Researcher: The target is a LysR-family regulatory helix-turn-helix protein from an unclassified Variovorax.

Target sequence: MHQMNSMDMNLLAALDALLSTGSVSAAAERMHLSAPAMSHTLARIREALGDSVLVRAGRKLIPTPRAQAMREPLRRLMADALLLM

Starting minibinder: SDPEEIEALVRILFYAFVEFLKNGRSKEDYEKFAEALRAEVAERGITNPRVQSFIERMMEVVEAFIESEDEDD

The predicted pose of the binder on its target:
């Protein structure tokens, strides 16, 4: 059973959705996940990167400097992955 | 040109990329990662330019991640 590759690809796709929307609920909707499942996924992303990724600013989530820096390159990476597959 | 081989390669590259993000911290680690990815593609005989571009984009993400950390110093 080799689930590791699928999990890693989904992890990055979820990160792309979170950074694109700035919203756990909107990212969850895009990924066809519940909001609690997406929150759990964000926790996994934080652990993997050693970074908060998104931080609360009032009623919004805003990206950390590291997350903001990777947002555009990650978007392009995910787009290229879809074209290859 | 075999779609199944390309998909398998992309999945392997994503796995290696995530493992690097968990563990790689230095410019040397980044350069070793890039060399390993290019060697894997060459070993498989893959000449698809989109695969080459995909690797370059992976390295752009890594670079952005590392350089942002350096700026916080």
């Amino acid at each position: 059973m080799h689930q590791m590759n699928s999990m890693d690809m989904n992890l990055l796709a979820a990160l792309d959705a979170l950074l694109s929307t700035g919203s756990v609920s909107a990212a969850a909707e895009r990924m066809h996940l519940s909001a609690p499942a997406m929150s759990h996924t964000l926790a996994r992303i934080r652990e993997a990167l050693g970074d908060s990724v998104l931080v609360r600013a009032g009623r919004k989530l805003i990206p950390t400097p590291r997350a903001q820096a990777m947002r555009e390159p990650l978007r392009r990476l995910m787009a290229d992955a879809l074209l290859l597959m | 040109s075999d779609p199944e081989e390309i998909e398998a390669l992309v999945r392997i590259l994503f796995y290696a990329f995530v493992e690097f993000l968990k563990n790689g911290r230095s410019k040397e680690d980044y350069e070793k990662f890039a060399e390993a990815l290019r060697a894997e593609v060459a070993e498989r005989g893959i000449t698809n330019p989109r695969v080459q571009s995909f690797i370059e984009r992976m390295m752009e993400v890594v670079e952005a991640f590392i350089e942002s950390e350096d700026e916080d110093d």

Modeller: All the structures and binding effects here are computed predictions, not laboratory measurements.

Researcher: What does K22I do to the starting binder?

Modeller: Predicted binding is weaker, so the start remains our reference. Isoleucine touches the target's Ala48 just as lysine does, while binder Glu7 loses target Met85. Position 22 may suit a flexible polar side chain better than a branched hydrophobic one, though the contacts don't settle that.

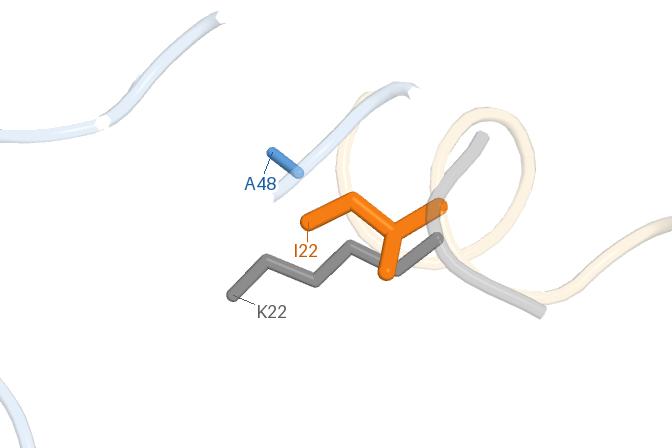
K22I beside target Ala48, with the old side chain gray, the new one orange and target residues blue. The close-ups each come from a single predicted structure, whose polar contacts are dashed; some don't hold up in repeat predictions, and the text doesn't count them.

Researcher: And K22E/A64I/F65V?

Modeller: Computed binding is about the same, and the reference stays. Ile64 adds target Arg66 to alanine's contacts with Ala69 and Met70, but the smaller Val65 only grazes the Leu49, Arg66 and Met70 patch that phenylalanine covers. Glu22 has no lasting partner. Salt bridges also rearrange, so gains and losses may cancel.

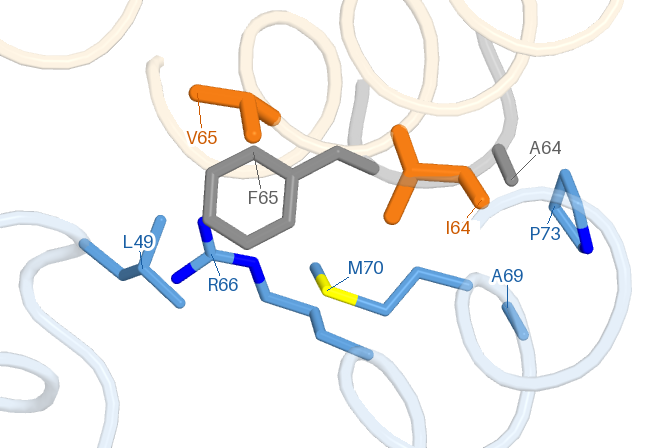
A64I and F65V with target Leu49, Arg66, Ala69, Met70 and Pro73.

Researcher: How does E7W/E60Q/E69Q fare?

Modeller: Predicted binding is far weaker, with no reliable placement on the target. In the reference, binder Glu7 rests on target Met85, and Glu60 and Glu69 form salt bridges with target Arg76 and Arg66. Glutamine gives up those charge pairs and tryptophan adds considerable bulk, but their effects can't be separated.

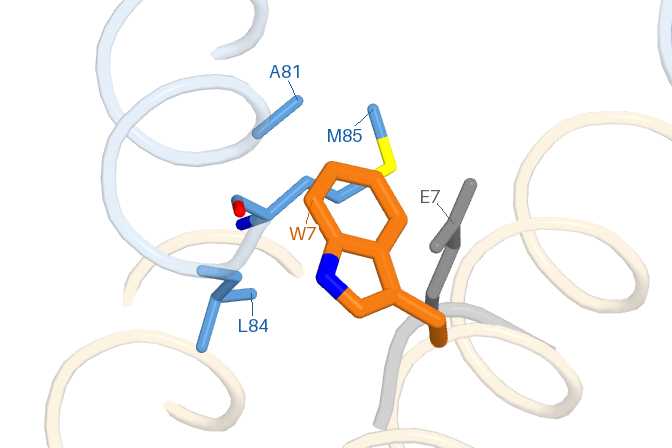
E7W laid onto the reference pose, near target Ala81, Leu84 and Met85.

Researcher: What about S68W alone?

Modeller: Computed binding hardly changes, so we keep serine. It touches target Arg66 from a binder loop, whereas tryptophan finds no stable contact and binder Glu67 meets that arginine instead. The salt bridges from binder Glu60 and Glu69 both disappear, which suggests that neither is essential.

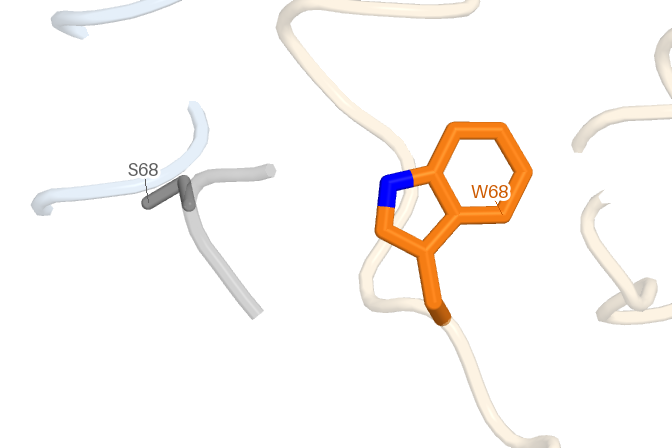
S68W, with the old binder laid onto the new pose and no target residue near enough to draw.

Researcher: What happens with F14R/F17L/E60S?

Modeller: Computed binding goes down sharply, and the complex has no dependable structure. In the reference, Phe14 of the binder's first helix sits among target Met9, Leu12, Leu77, Met78 and Ala81, with Phe17 alongside on Leu12 and Leu77. Putting a charge into that hydrophobic site is a likely cost, although Phe17 also shrinks and Glu60 loses its charge.

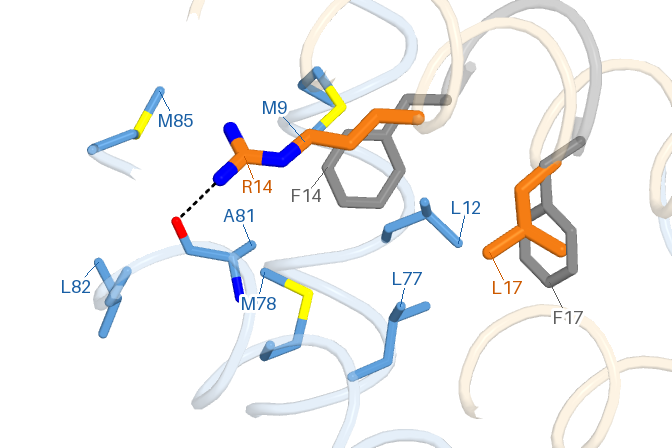
F14R and F17L with target Met9, Leu12, Leu77, Met78 and Ala81.

Researcher: And F14V/M58L/E60W/E69L?

Modeller: Predicted binding is much weaker, again without a trustworthy pose. Valine is hydrophobic but probably too short to fill Phe14's place. Binder Met58, which touches target Leu77, changes too, as do both glutamates that pair with target arginines, so no single substitution takes the blame.

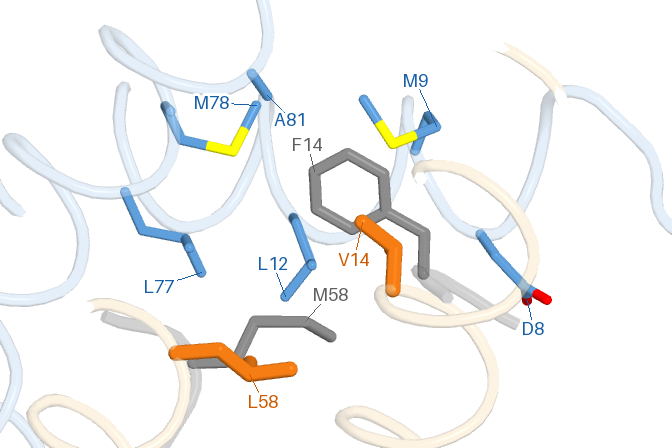
F14V and M58L with target Met9, Leu12, Leu77, Met78 and Ala81.

Researcher: What comes of R50V/S53K/R57A/V61Y?

Modeller: There is a large drop in computed binding and no convincing complex. These positions lie in the binder's third helix. In the reference, Val61 fits against target Met70, Pro73, Leu74 and Leu77, where tyrosine could be too big. Alanine cannot match Arg57's reach to target Arg76, Leu77 and Asp80, and valine may lose Arg50's contact with Leu84.

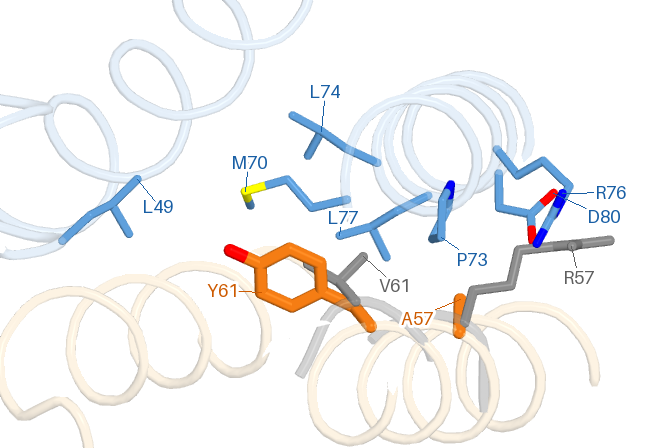
V61Y and R57A laid onto the reference pose, with target Met70, Pro73, Leu74, Arg76, Leu77 and Asp80.

Researcher: And R50V/S53D/M58A?

Modeller: Predicted binding is far weaker, and the binder's position is unresolved. Binder Ser53 has no regular partner in the reference, but aspartate there could repel the target's nearby Asp80. Shortening Arg50 and Met58 may also remove cover from target Leu84 and Leu77.

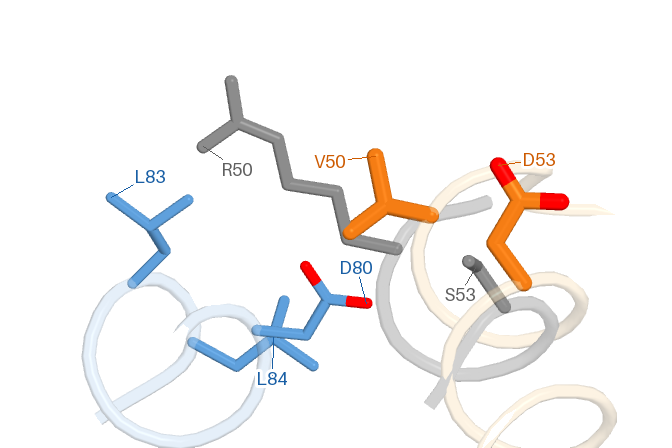
R50V and S53D with target Asp80, Leu83 and Leu84.

Researcher: What does V18F do?

Modeller: Computed binding goes down. Binder Val18 lies against target Asp8 and Leu12; phenylalanine keeps Leu12, leaves Asp8 and reaches Leu11 and Ala48. The new contacts don't help, perhaps because the ring fits awkwardly where a compact side chain is enough.

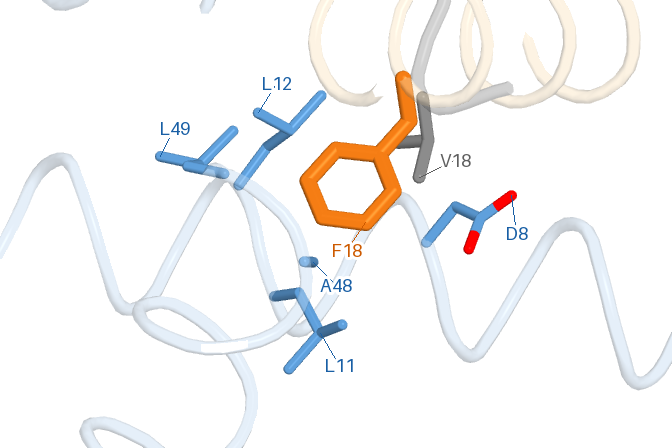
V18F with target Asp8, Leu11, Leu12, Ala48 and Leu49.

Researcher: How about F54I?

Modeller: Predicted binding is stronger, and this design becomes the reference. Isoleucine touches the same target residues as phenylalanine: Leu77, Asp80, Ala81 and Leu84. Nearby, binder Ser53 gains a hydrogen bond to Asp80 and Arg50 reaches Leu83, although Val61 loses Leu77. The smaller side chain plausibly lets this stretch of the third helix settle better against the target.

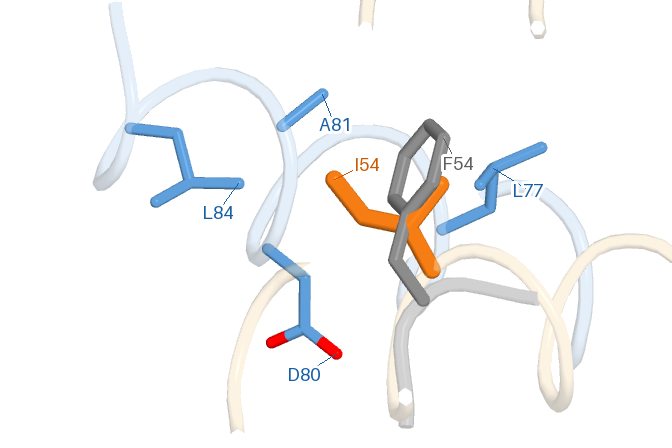
F54I with target Leu77, Asp80, Ala81 and Leu84.

Researcher: From there, what does I6F/R25E/I54F/S68D give?

Modeller: Computed binding falls steeply, with no credible pose. The design restores the less favored Phe54 and enlarges binder Ile6, which only brushes target Leu84. It also puts acids at loop positions 25 and 68, where arginine donates a hydrogen bond to the backbone of target Leu49 and serine touches Arg66. The reversal at 54 may be only part of the loss.

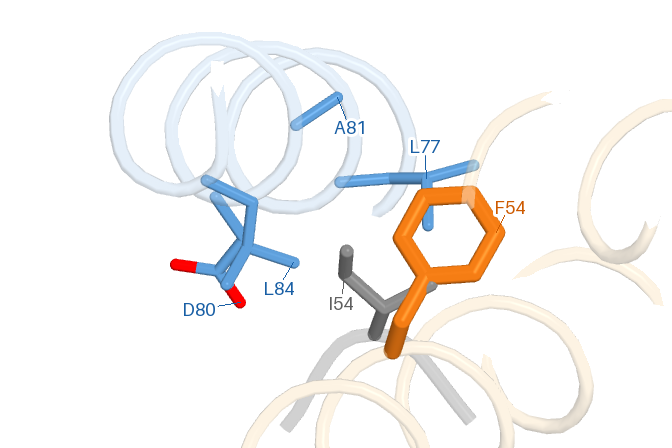
I54F with target Leu77, Asp80, Ala81 and Leu84.

Researcher: And K22L/R50K/V51E/E69D?

Modeller: Predicted binding is much weaker, and the binder shifts. Position 22 moves from target Ala48 to Asp8, Lys50 keeps Leu83 but loses Leu84, and position 51 loses its light touch on Leu84. Asp69 makes a salt bridge with target Arg66, yet binder Phe14 and Phe17 both come off Leu12. That central packing seems worth more than a charge pair at the edge.

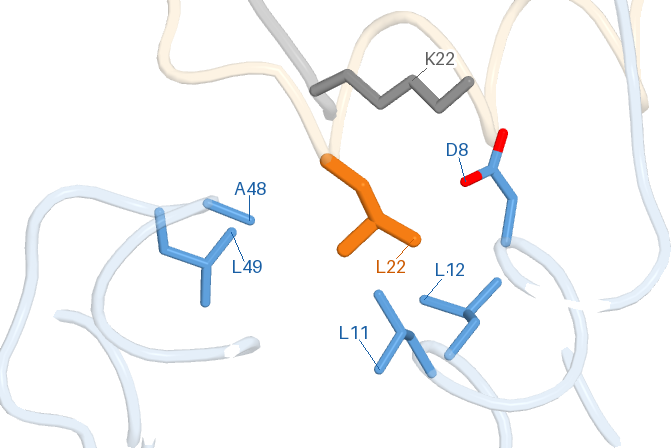
K22L, with the old binder laid onto the new pose, near target Asp8, Leu11, Leu12, Ala48 and Leu49.

Researcher: What is the result of E7Y/Y15N/L21W?

Modeller: Computed binding goes down a long way, again with a shifted pose. Tyr7 adds target Met9 to its Met85 contact, Trp21 adds Arg66 to Leu49, and position 15 trades Met4 for a faint contact with Met7. Meanwhile binder Phe14 loses Met9, Leu77 and Ala81. The large new rings may be levering it out of its site.

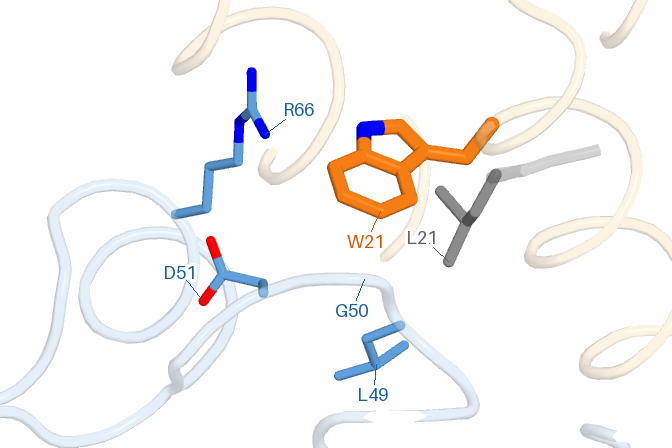
L21W, with the old binder laid onto the new pose, near target Leu49, Gly50, Asp51 and Arg66.

Researcher: And I12T/F17S/A64V?

Modeller: Predicted binding is far weaker, and no pose can be trusted. In the reference, binder Ile12 only skims target Asn5, and Ala64 meets Ala69 and Met70. Since the larger Ile64 appears in an earlier design without a net loss, I suspect F17S most: serine cannot replace a ring lying on target Leu12 and Leu77.

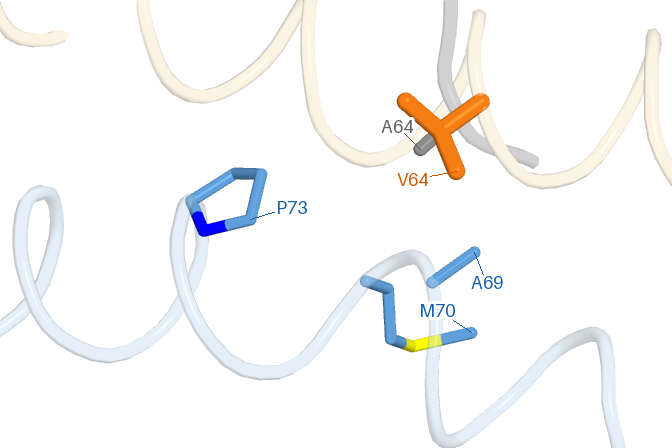
A64V with target Ala69, Met70 and Pro73.

Researcher: What about K22E/R57Y/E60Q/A64I?

Modeller: Computed binding goes up, making this the new reference. Tyr57 gives up arginine's salt bridge with target Asp80, but removes a positive charge beside Arg76 and lies across Pro73, Arg76 and Leu77. Gln60 exchanges its predecessor's Arg76 salt bridge for contact with Pro73. Ile64 extends to Arg66, and Glu22 leaves Ala48 to hydrogen bond with the backbone of target Met7. Better packing and less repulsion are plausible reasons, but no substitution is isolated.

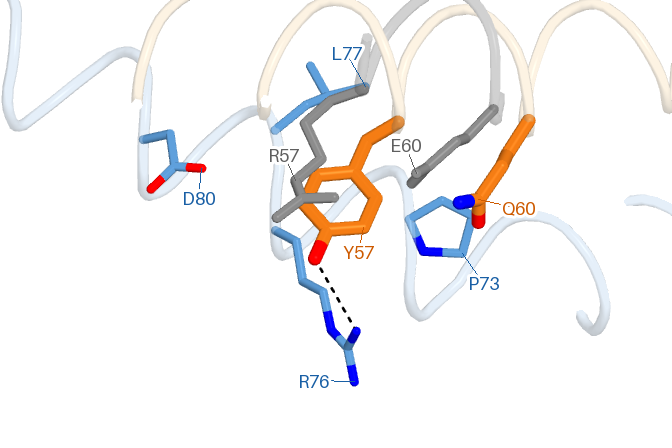
R57Y and E60Q with target Pro73, Arg76, Leu77 and Asp80.

Researcher: How does R11A/F17M/R25K/Q60I compare?

Modeller: Predicted binding is much weaker. Met17 keeps target Leu12 but lacks phenylalanine's contact with Leu77, and position 11 moves from Met85 to Met4. Lys25 and Ile60 preserve the contacts with the Leu49 backbone and Pro73. Binder Val10 loses Met85, while Val18 and the Glu22 hydrogen bond let go of Met7, so the trouble appears to lie along the first helix.

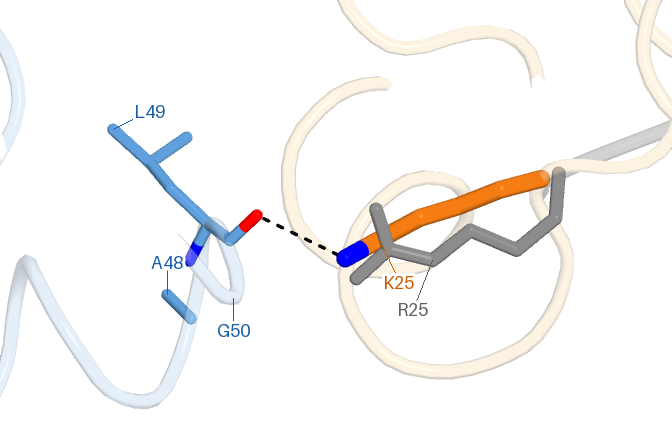
R25K with target Ala48, Leu49 and Gly50.

Researcher: And F14T by itself?

Modeller: Computed binding goes down. Threonine holds only target Met9, losing Leu12, Leu77, Met78 and Ala81. Binder Val10 picks up Ala81, but Val18 and Glu22 lose Met7. As a lone substitution, this supports the inference that position 14 needs a large hydrophobic side chain.

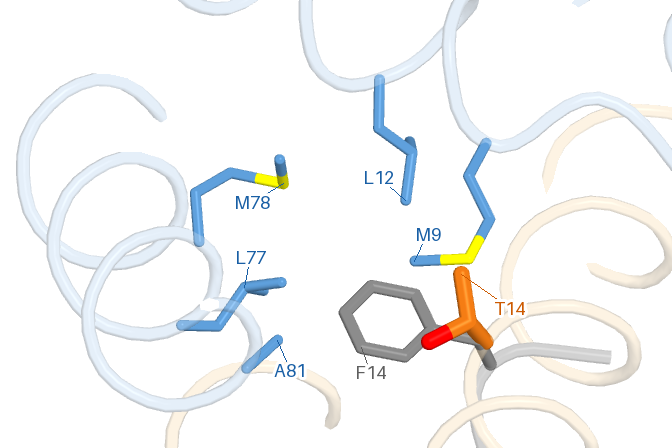
F14T with target Met9, Leu12, Leu77, Met78 and Ala81.

Researcher: What does I12T do alone?

Modeller: Predicted binding is essentially unchanged, and the reference stays. Neither side chain at binder position 12 has a persistent target contact, and a new hydrogen bond from the Ile64 backbone to target Arg66 brings no evident benefit. That points toward the other substitutions in I12T/F17S/A64V, although the reference has changed since.

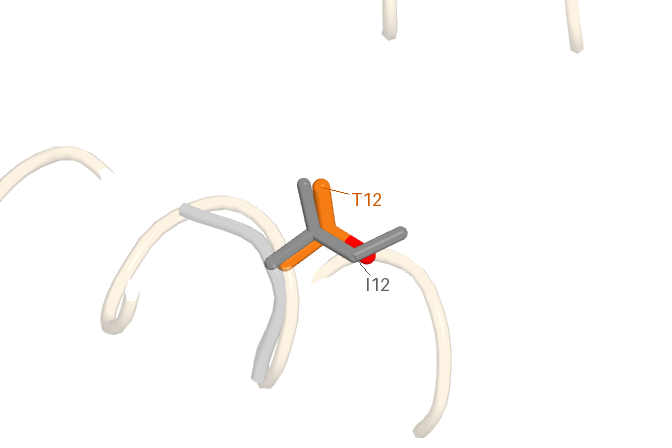
I12T, with no target residue near enough to draw.

Researcher: And Y15S/A16L/D72N?

Modeller: Predicted binding is stronger, so these substitutions are carried forward. None of the positions holds a target contact before or after. Binder Arg25 is no longer close to the like-charged target Arg66, which may help, but the contacts don't really explain the gain.

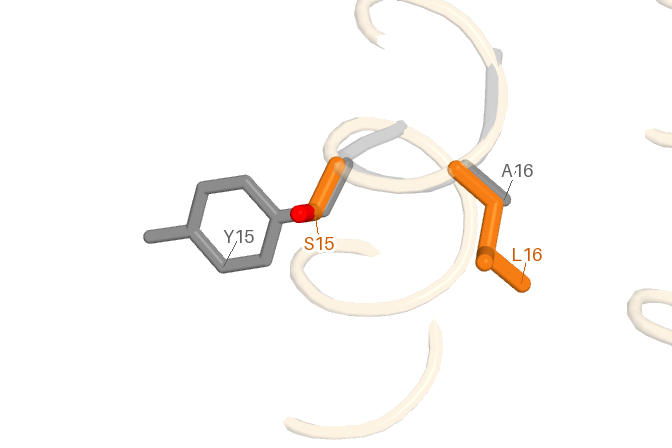
Y15S and A16L, with no target residue near enough to draw.

Researcher: Which design is best overall?

Modeller: That last one, Y15S/A16L/K22E/F54I/R57Y/E60Q/A64I/D72N relative to the start. Its predicted binding is far stronger than the starting binder's, and its interface is confidently modelled.

Final sequence: SDPEEIEALVRILFSLFVEFLENGRSKEDYEKFAEALRAEVAERGITNPRVQSIIEYMMQVVEIFIESEDEND

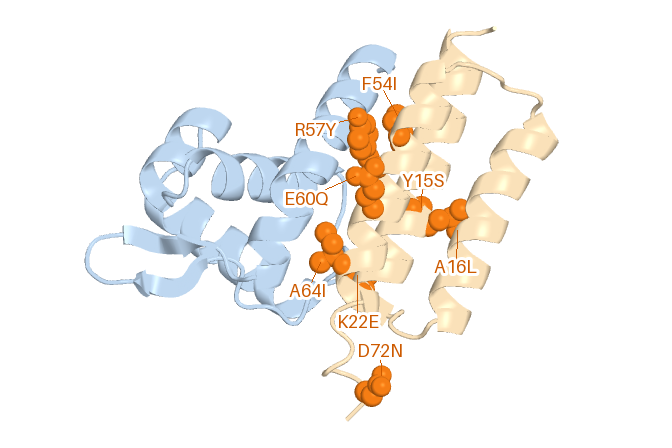
The final complex, with the target pale blue, the binder pale orange and side chains that differ from the start as orange spheres.

Researcher: What does this target want from a binder?

Modeller: The predictions favor hydrophobic packing from the binder's first and third helices. Phe14 is the clearest anchor, spanning target Met9, Leu12, Leu77, Met78 and Ala81. Phe17 probably matters alongside it, though it only changes together with other positions. Binder Val10 covers target Leu84 and Met85, and Leu21 and Phe65 cover Leu49. Size matters as well: valine is favored over phenylalanine at binder position 18, and isoleucine over phenylalanine at 54.

In the third helix, the best design pairs uncharged Tyr57 and Gln60 with the target's Pro73 region, and Val61 and Ile64 with Met70. Polar groups supply specific bonds around this packing: binder Arg50 and Ser53 to target Asp80, and Glu22 and Arg25 to the backbone at Met7 and Leu49. The salt bridges to target Arg66 and Arg76 appear dispensable.

The predictions argue against shrinking or charging binder Phe14 and against isoleucine at 22. Less certainly, because the evidence comes from combined substitutions, they discourage replacing Phe17, shortening Arg50, or putting bulky rings at 7, 21 and 61. Extra contacts at the edge seem a poor trade whenever they disturb the hydrophobic center.